# Editing a minibinder against an Actinomadura peptidase M15B protein

The target was a peptidase M15B domain-containing protein from Actinomadura.

Target sequence: MRLRHHLAEDVLRGSGIRWRSTGRCSDRTITSCTSFENVRWGTIKGLVGFAESSGCEITVTGGTERGHASGPFSHWKGYKLDISPSACVDRAIKRYPSAGVRSDGARLYRSPDGTLFAREKDHWDITFR

Starting binder sequence: DIERLRQRQRRRAERLAARATTSEQIEDAVEQIQGMYDGFVALLAAETDPGKRRTILEAIIDLRPIMSRVYEVALKQ

Here is the predicted structure of the unmutated complex.
Amino acid sequence: MRLRHHLAEDVLRGSGIRWRSTGRCSDRTITSCTSFENVRWGTIKGLVGFAESSGCEITVTGGTERGHASGPFSHWKGYKLDISPSACVDRAIKRYPSAGVRSDGARLYRSPDGTLFAREKDHWDITFR
Amino acid sequence: DIERLRQRQRRRAERLAARATTSEQIEDAVEQIQGMYDGFVALLAAETDPGKRRTILEAIIDLRPIMSRVYEVALKQ
Repeated sequence: MRLRHHLAEDVLRGSGIRWRSTGRCSDRTITSCTSFENVRWGTIKGLVGFAESSGCEITVTGGTERGHASGPFSHWKGYKLDISPSACVDRAIKRYPSAGVRSDGARLYRSPDGTLFAREKDHWDITFR
Repeated sequence: DIERLRQRQRRRAERLAARATTSEQIEDAVEQIQGMYDGFVALLAAETDPGKRRTILEAIIDLRPIMSRVYEVALKQ
């Protein structure tokens, strides 16, 4: 089940999750936009679940827009969301077991439901299965 | 008559949302209401008359809170 941008946005807002875009836009064909167009329901539900269990304020900074790495579980295919780091978010994720270090140096953590958190330069890259 | 279509689709969406309690009913409601939403987005893209465009935008706005209610039920599954 795949969502339209504004419908996914409404779910996130209803759960107190914020989002922002460097380009102040939501067109998925533009790299500086933040889009939820064609995002998987499971990806949205997973982020809502993380927000609820962590109790953290969440800001999404990357969705299904262009400019991310390709692959079977990519941003473009609706499997990944990027969120802003914070003391709350960092502490919550680091309680999960370490899943090693990715080839580019990003530290990895995996939740019990299989969600993968990668600590990148300016955000957490989250892959929802 | 776009206003009649707007009201018919809103009422149908509300009935689908109200009866959506099982996973199958929730998925059906999401599929049908998203189809209505997509239909109005397509009409908006083709429409040039300001009055008709306003009605189509209102139809899109009608559907958003209805779909949000379906997704809230789905979150509890």

All structures and binding changes were predicted by computer, not measured in the laboratory.

## Arg64 to Ala, Tyr71 to Trp, Leu75 to Val

With these three binder edits, predicted affinity fell far below that of the starting design, the first baseline. Arg64 had formed a salt bridge with target Asp10, while Tyr71 and Leu75 both lay against target Trp41. The variant could not be placed reliably, perhaps because it both removed a charge pair and reshaped a hydrophobic surface.

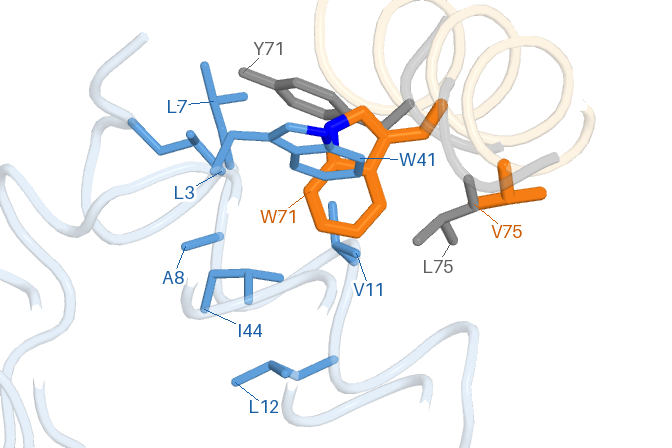
Tyr71 to Trp and Leu75 to Val on the earlier pose, with old side chains gray, new ones orange and target residues, including Val11 and Trp41, blue. Throughout, dashed lines are the polar contacts of just the one model drawn; only those that persist from model to model count as bonds in the text.

## Tyr37 to Gln, Ala74 to Ile, Leu75 to Trp

The computed verdict on this variant was strongly destabilizing for binding. Tyr37 had rested on target Arg4 and Leu7, and Ala74 and Leu75 on target Trp41. No convincing complex emerged; two enlarged side chains may have crowded the target's indole ring.

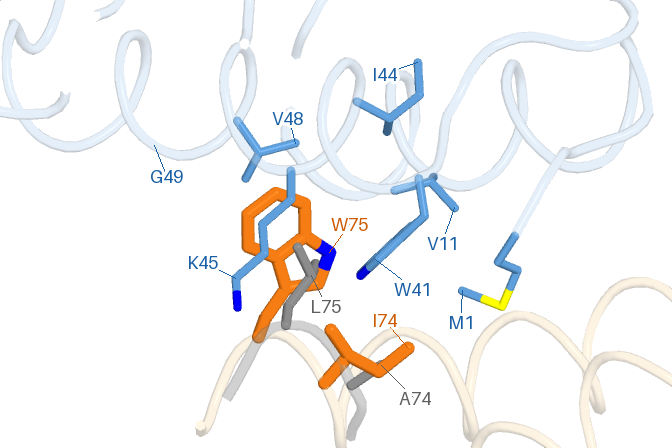
Leu75 to Trp and Ala74 to Ile, overlaid on the earlier pose beside target Trp41, Lys45 and Val48.

## Gln34 to Met, Tyr37 to Phe, Ala74 to Leu

Carrying these edits, the binder was expected to attach far less firmly. Gln34 had hydrogen-bonded to the backbone of target Arg2 and Arg4, a role that methionine's thioether cannot readily fill. With the variant's position uncertain, that loss could not be separated from the missing hydroxyl at 37 or the added bulk at 74.

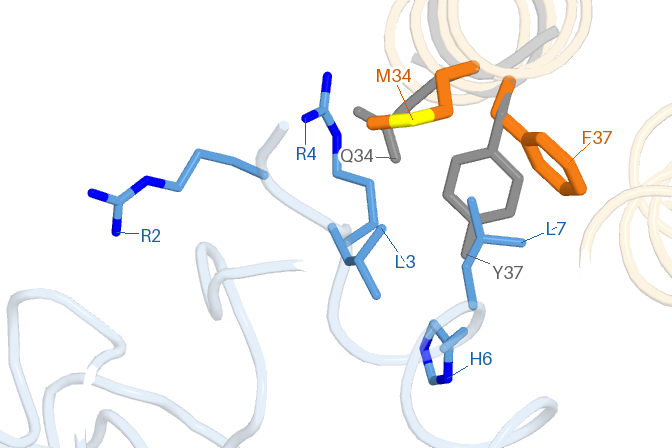
Gln34 to Met and Tyr37 to Phe, with target Arg2, Arg4 and Leu7.

## Arg12 to Glu, Met67 to Ala

Against the baseline, this pair was predicted to make a far better binder, and both edits were carried forward. Ala67 kept methionine's contact with target Leu7, which binder Arg64 now also reached, while binder Gln34 stopped packing against target Arg4. The smaller side chain may have let the helix settle more comfortably. Position 12 had no steady target contact before or after, but a contribution from its charge reversal could not be excluded.

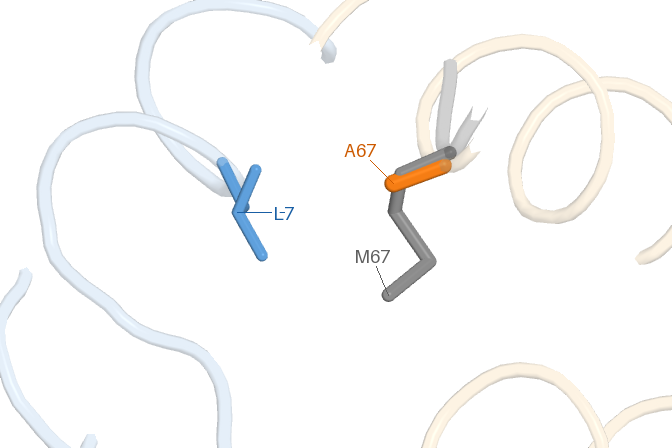
Met67 to Ala beside target Leu7.

## Asp38 to Glu, Tyr71 to His

By the model's reckoning, this variant bound much more weakly than the new baseline. Asp38 had paired with target Arg4, and Tyr71 had covered target Met1, Leu3, Val11 and Trp41. No dependable arrangement was found. The longer acid may have misaligned the salt bridge, or the polar imidazole may have suited the hydrophobic patch poorly.

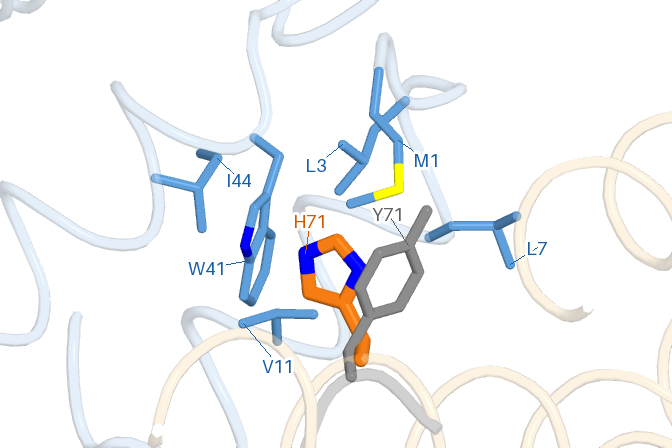
Tyr71 to His, superimposed on the earlier pose among target Leu3, Val11 and Trp41.

## Val30 to Leu, Leu75 to Asn

Checked in silico, these edits looked like a large downgrade. Asn75 traded leucine's packing on target Trp41, Lys45 and Val48 for a hydrogen bond to target Glu52. The binder shifted: Leu30 reached target Leu7 and Trp41 as well as Met1, but binder Tyr37 left target Arg4 and Leu7. The new contacts apparently did not repay the lost ones.

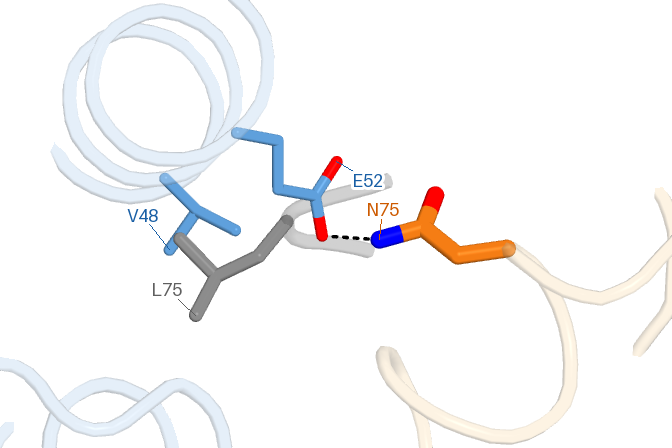
Leu75 to Asn near target Val48 and Glu52, with the old binder laid onto the new pose.

## Ser68 to Gln, Leu75 to Lys

Predicted affinity diminished sharply with this pair. Ser68 had only grazed target Asp10, whereas Leu75 had sat against target Trp41, Lys45 and Val48. The model gave no trustworthy placement, but a positive charge on a largely nonpolar site beside a target lysine was a plausible liability.

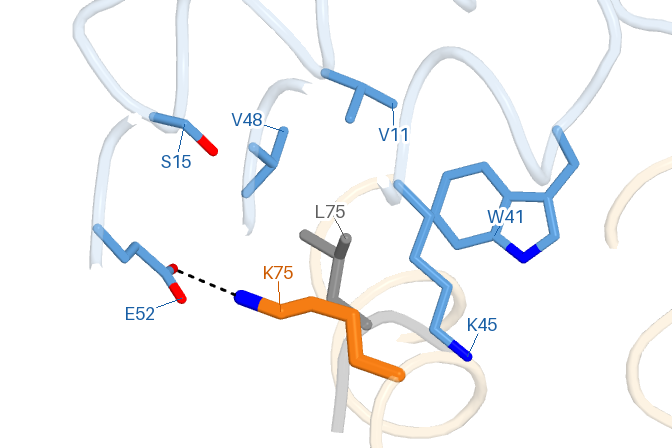
Leu75 to Lys, with target Trp41, Lys45, Val48 and Glu52.

## Ser68 to Asn, Ala74 to Phe

The calculation judged this variant highly destabilizing for binding. Ser68 had brushed target Asp10, and the methyl group of Ala74 had already met target Trp41, possibly leaving no room for a phenyl ring. The new contacts could not be established.

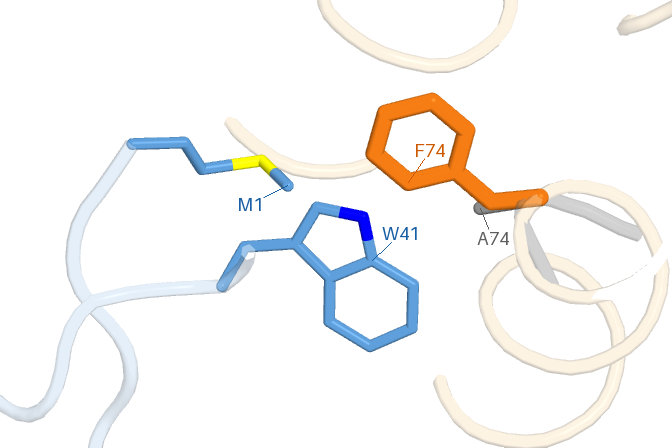
Ala74 to Phe beside target Met1 and Trp41.

## Asp38 to Asn, Arg64 to Lys

With these edits, the binder was predicted to hold the target much less firmly. Both positions had formed salt bridges, Asp38 with target Arg4 and Arg64 with target Asp10, and the variant had no clear binding mode. Asparagine removed one charge. Lysine preserved the other but lacked arginine's flat guanidinium group, so it may have reproduced neither the bridge geometry nor the packing on target His6 and Leu7.

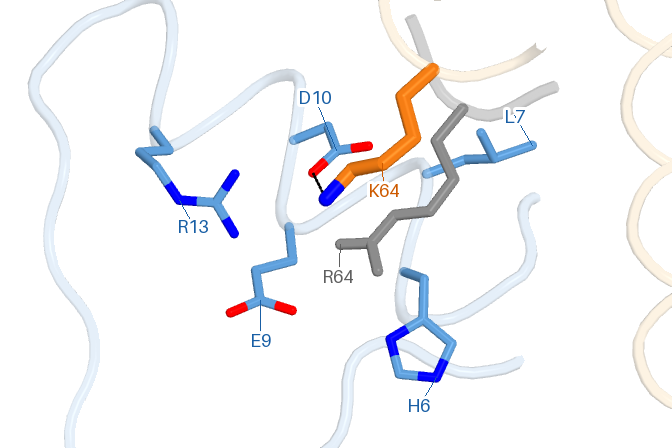
Arg64 to Lys, with target His6, Leu7, Asp10 and Arg13.

## Val30 to Met, Tyr71 to Thr

Relative to the baseline, these edits were predicted to leave binding about unchanged, and they were not kept. Thr71 retained target Val11 and Trp41, lost Met1 and Leu3, and gained Leu7. Met30 added target Trp41 to its contact with Met1, while binder Tyr37 left target Leu7 and hydrogen-bonded to target His6. Such gains may have offset the missing ring.

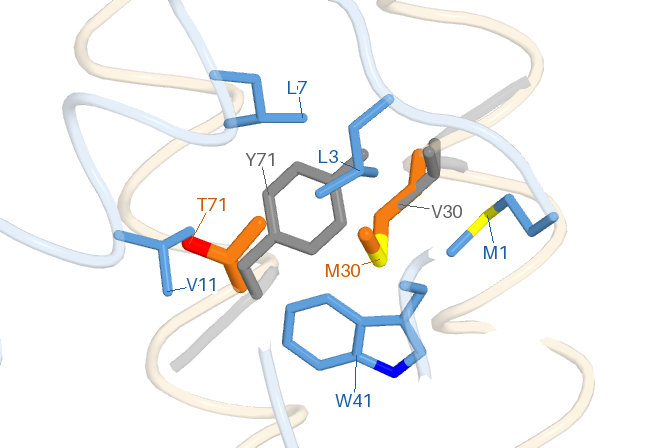
Tyr71 to Thr and Val30 to Met among target Met1, Leu7, Val11 and Trp41.

## Asp38 to Glu, Leu75 to Ile

The model rated this variant a far weaker binder than the baseline. It could not be docked with confidence, although both edits conserved chemical character. Shape was the likely issue: glutamate lengthened the partner of target Arg4, and isoleucine moved a branch in the side chain facing target Trp41 and Val48.

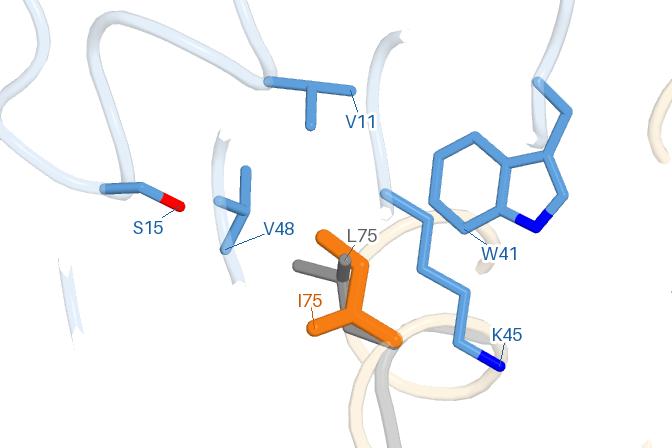
Leu75 to Ile, set on the earlier pose near target Trp41, Lys45 and Val48.

## Arg64 to Met, Tyr71 to Arg

In silico, this combination appeared to be a severe downgrade. Methionine could not replace the salt bridge to target Asp10, and arginine put a charge where tyrosine had met target Leu3, Val11 and Trp41. Either could explain why no reliable complex was modelled.

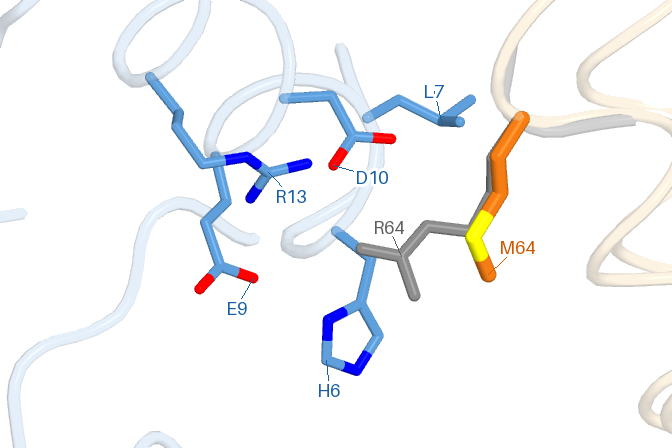
Arg64 to Met, overlaid on the earlier pose by target His6, Asp10 and Arg13.

## Tyr71 to Arg, Leu75 to Gln

Computed affinity dropped steeply from the baseline with these edits. Both original side chains had packed against target Trp41 and its neighbors. The variant's placement was unresolved, but burying charged and polar groups there would probably cost hydration with little in return.

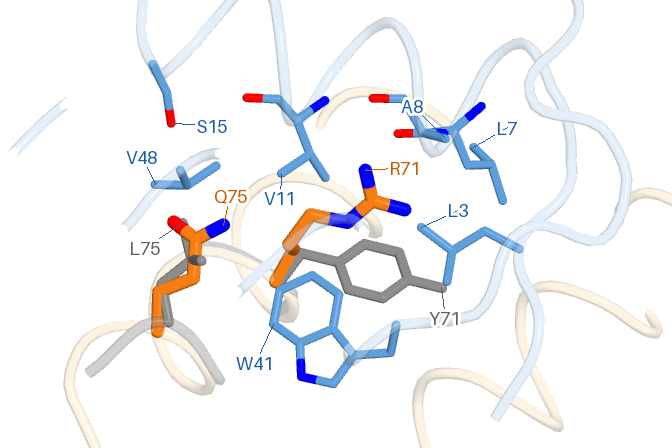
Tyr71 to Arg and Leu75 to Gln on the earlier pose, with target Leu3, Val11, Trp41 and Val48.

## Asp38 to Leu, Ser68 to Ala, Tyr71 to Ile

The predicted effect of this trio was to destabilize binding greatly. Leucine offered target Arg4 neither a charge nor a side-chain hydrogen bond, alanine removed a hydroxyl near target Asp10, and isoleucine reshaped the surface facing target Trp41. Without a credible structure, their shares remained unknown.

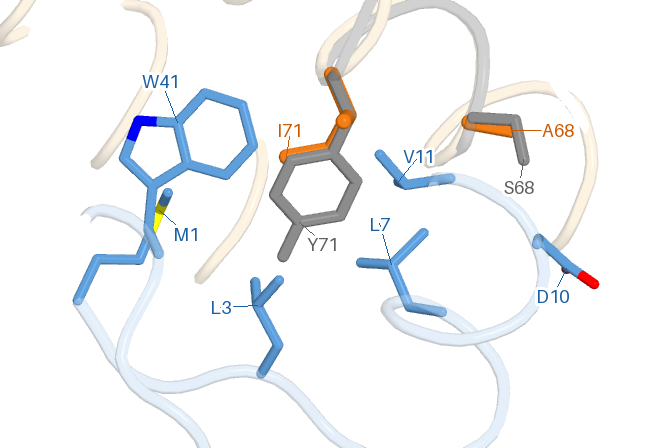
Tyr71 to Ile and Ser68 to Ala, with target Leu3, Asp10, Val11 and Trp41.

## Asp38 to Asn, Tyr71 to Leu

Bearing these edits, the binder was expected to attach about as firmly as before, so the baseline stood. Asn38 replaced the salt bridge to target Arg4 with a hydrogen bond and packing, and Leu71 covered target Leu3, Leu7, Val11 and Trp41. The tolerance of Asn38 here suggested that Lys64 had been the larger problem in their earlier pairing.

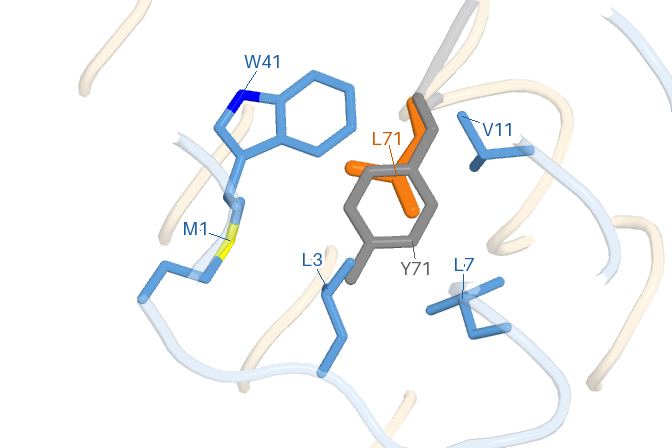
Tyr71 to Leu among target Leu3, Leu7, Val11 and Trp41.

## Ser68 to Asn, Tyr71 to Phe, Ala74 to Gly

Against the baseline, these edits were predicted to yield a much better binder, and all three were adopted. Phe71 held target Leu3, Val11 and Trp41, though no longer Met1. Gly74 only skimmed target Trp41, where alanine had packed, Asn68 lightly touched target Asp10 and Val11, and binder Asp38 regained packing on target Arg4. Shedding a hydroxyl and a methyl may have eased the fit around the target's tryptophan, although no edit was tested alone.

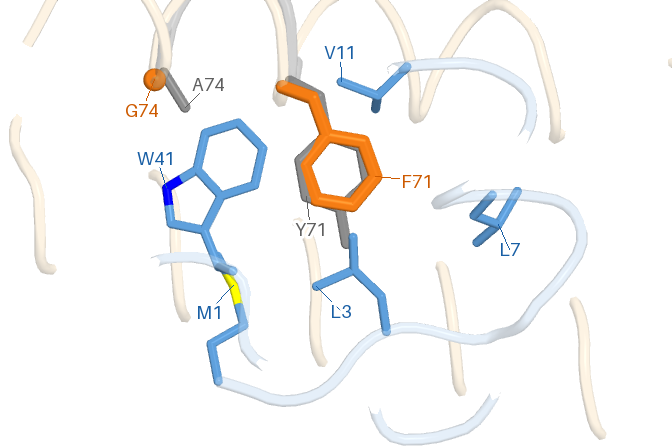
Tyr71 to Phe and Ala74 to Gly, with target Leu3, Val11 and Trp41.

## Glu24 to Ala, Pro65 to Arg

As modelled, this variant was a stronger binder than the baseline and replaced it. Neither position contacted the target steadily before or after, although binder Phe71 gained target Leu7. The contacts thus explained little. Proline disrupts helical hydrogen bonding, so its removal may have steadied the third helix, which carried Arg64 and Phe71.

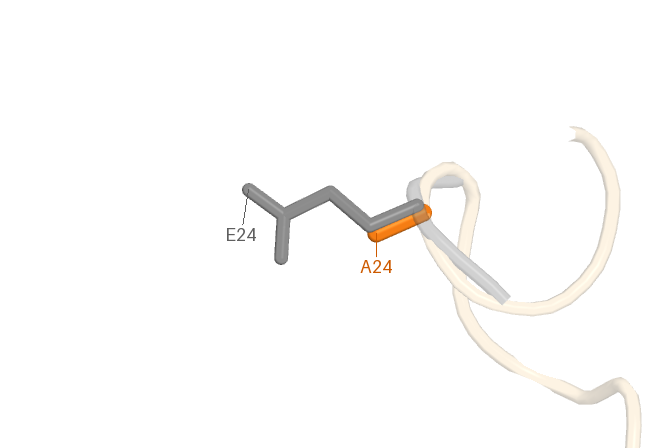
Glu24 to Ala, with no target residue close enough to be drawn.

## Glu27 to Val, Asp38 to Glu

On computation, this pair looked like a major downgrade. Glu27 had lain against target Met1 and Asp38 had bridged to target Arg4; the variant found no well-defined position. Every variant containing Glu38 had now fared badly, which pointed to its extra length, though it never appeared alone.

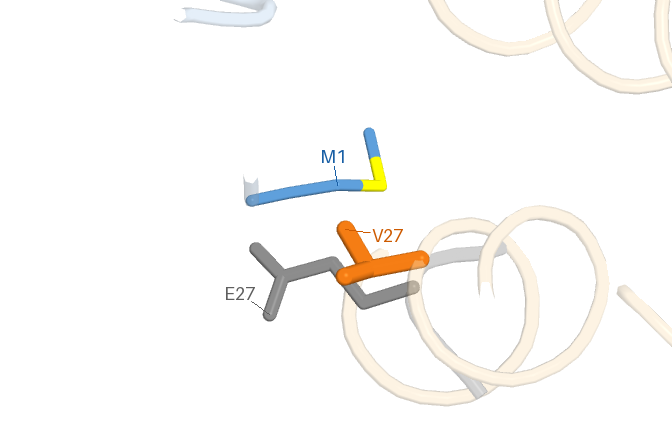
Glu27 to Val, superimposed on the earlier pose beside target Met1.

## The resulting design and the target's preferences

The best design carried Arg12 to Glu, Glu24 to Ala, Pro65 to Arg, Met67 to Ala, Ser68 to Asn, Tyr71 to Phe and Ala74 to Gly. Its interface was confidently modelled, and its predicted binding far surpassed that of the start.

Final binder sequence: DIERLRQRQRREAERLAARATTSAQIEDAVEQIQGMYDGFVALLAAETDPGKRRTILEAIIDLRRIANRVFEVGLKQ

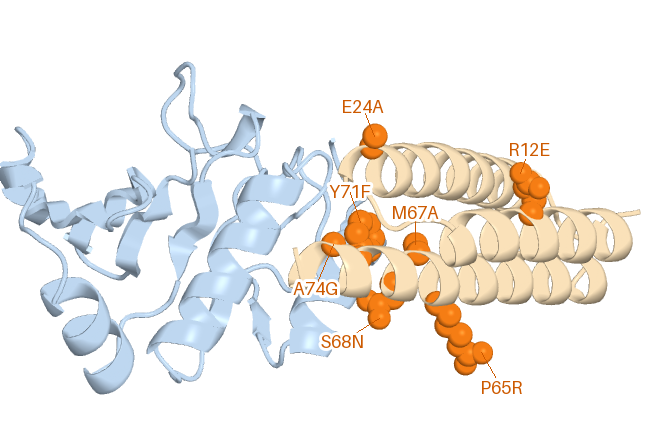
The final complex, with the target pale blue, the binder pale orange and side chains that differ from the start as orange spheres.

On the binder's third helix, the predictions favored a closely fitted hydrophobic face: Phe71 against target Leu3, Leu7, Val11 and Trp41, and Leu75 against target Trp41, Lys45 and Val48. Leucine and threonine were tolerated at 71 alongside other edits, whereas every variant that replaced Leu75 fared badly. Small residues, Ala67 and Gly74, were favored on either side of Phe71.

The favored polar contacts were binder Arg64 with target Asp10, binder Gln34 with the backbone of target Arg2 and Arg4, and a short side chain at 38, aspartate or possibly asparagine, with target Arg4. Binder Tyr37 also packed against that arginine, while Glu27 and Val30 covered target Met1.

The predictions disfavored bulk at 74, positive charge at 71 or 75, glutamate at 38, replacement of Arg64 and perhaps proline at 65. Because every variant combined edits, each of these preferences remained an inference.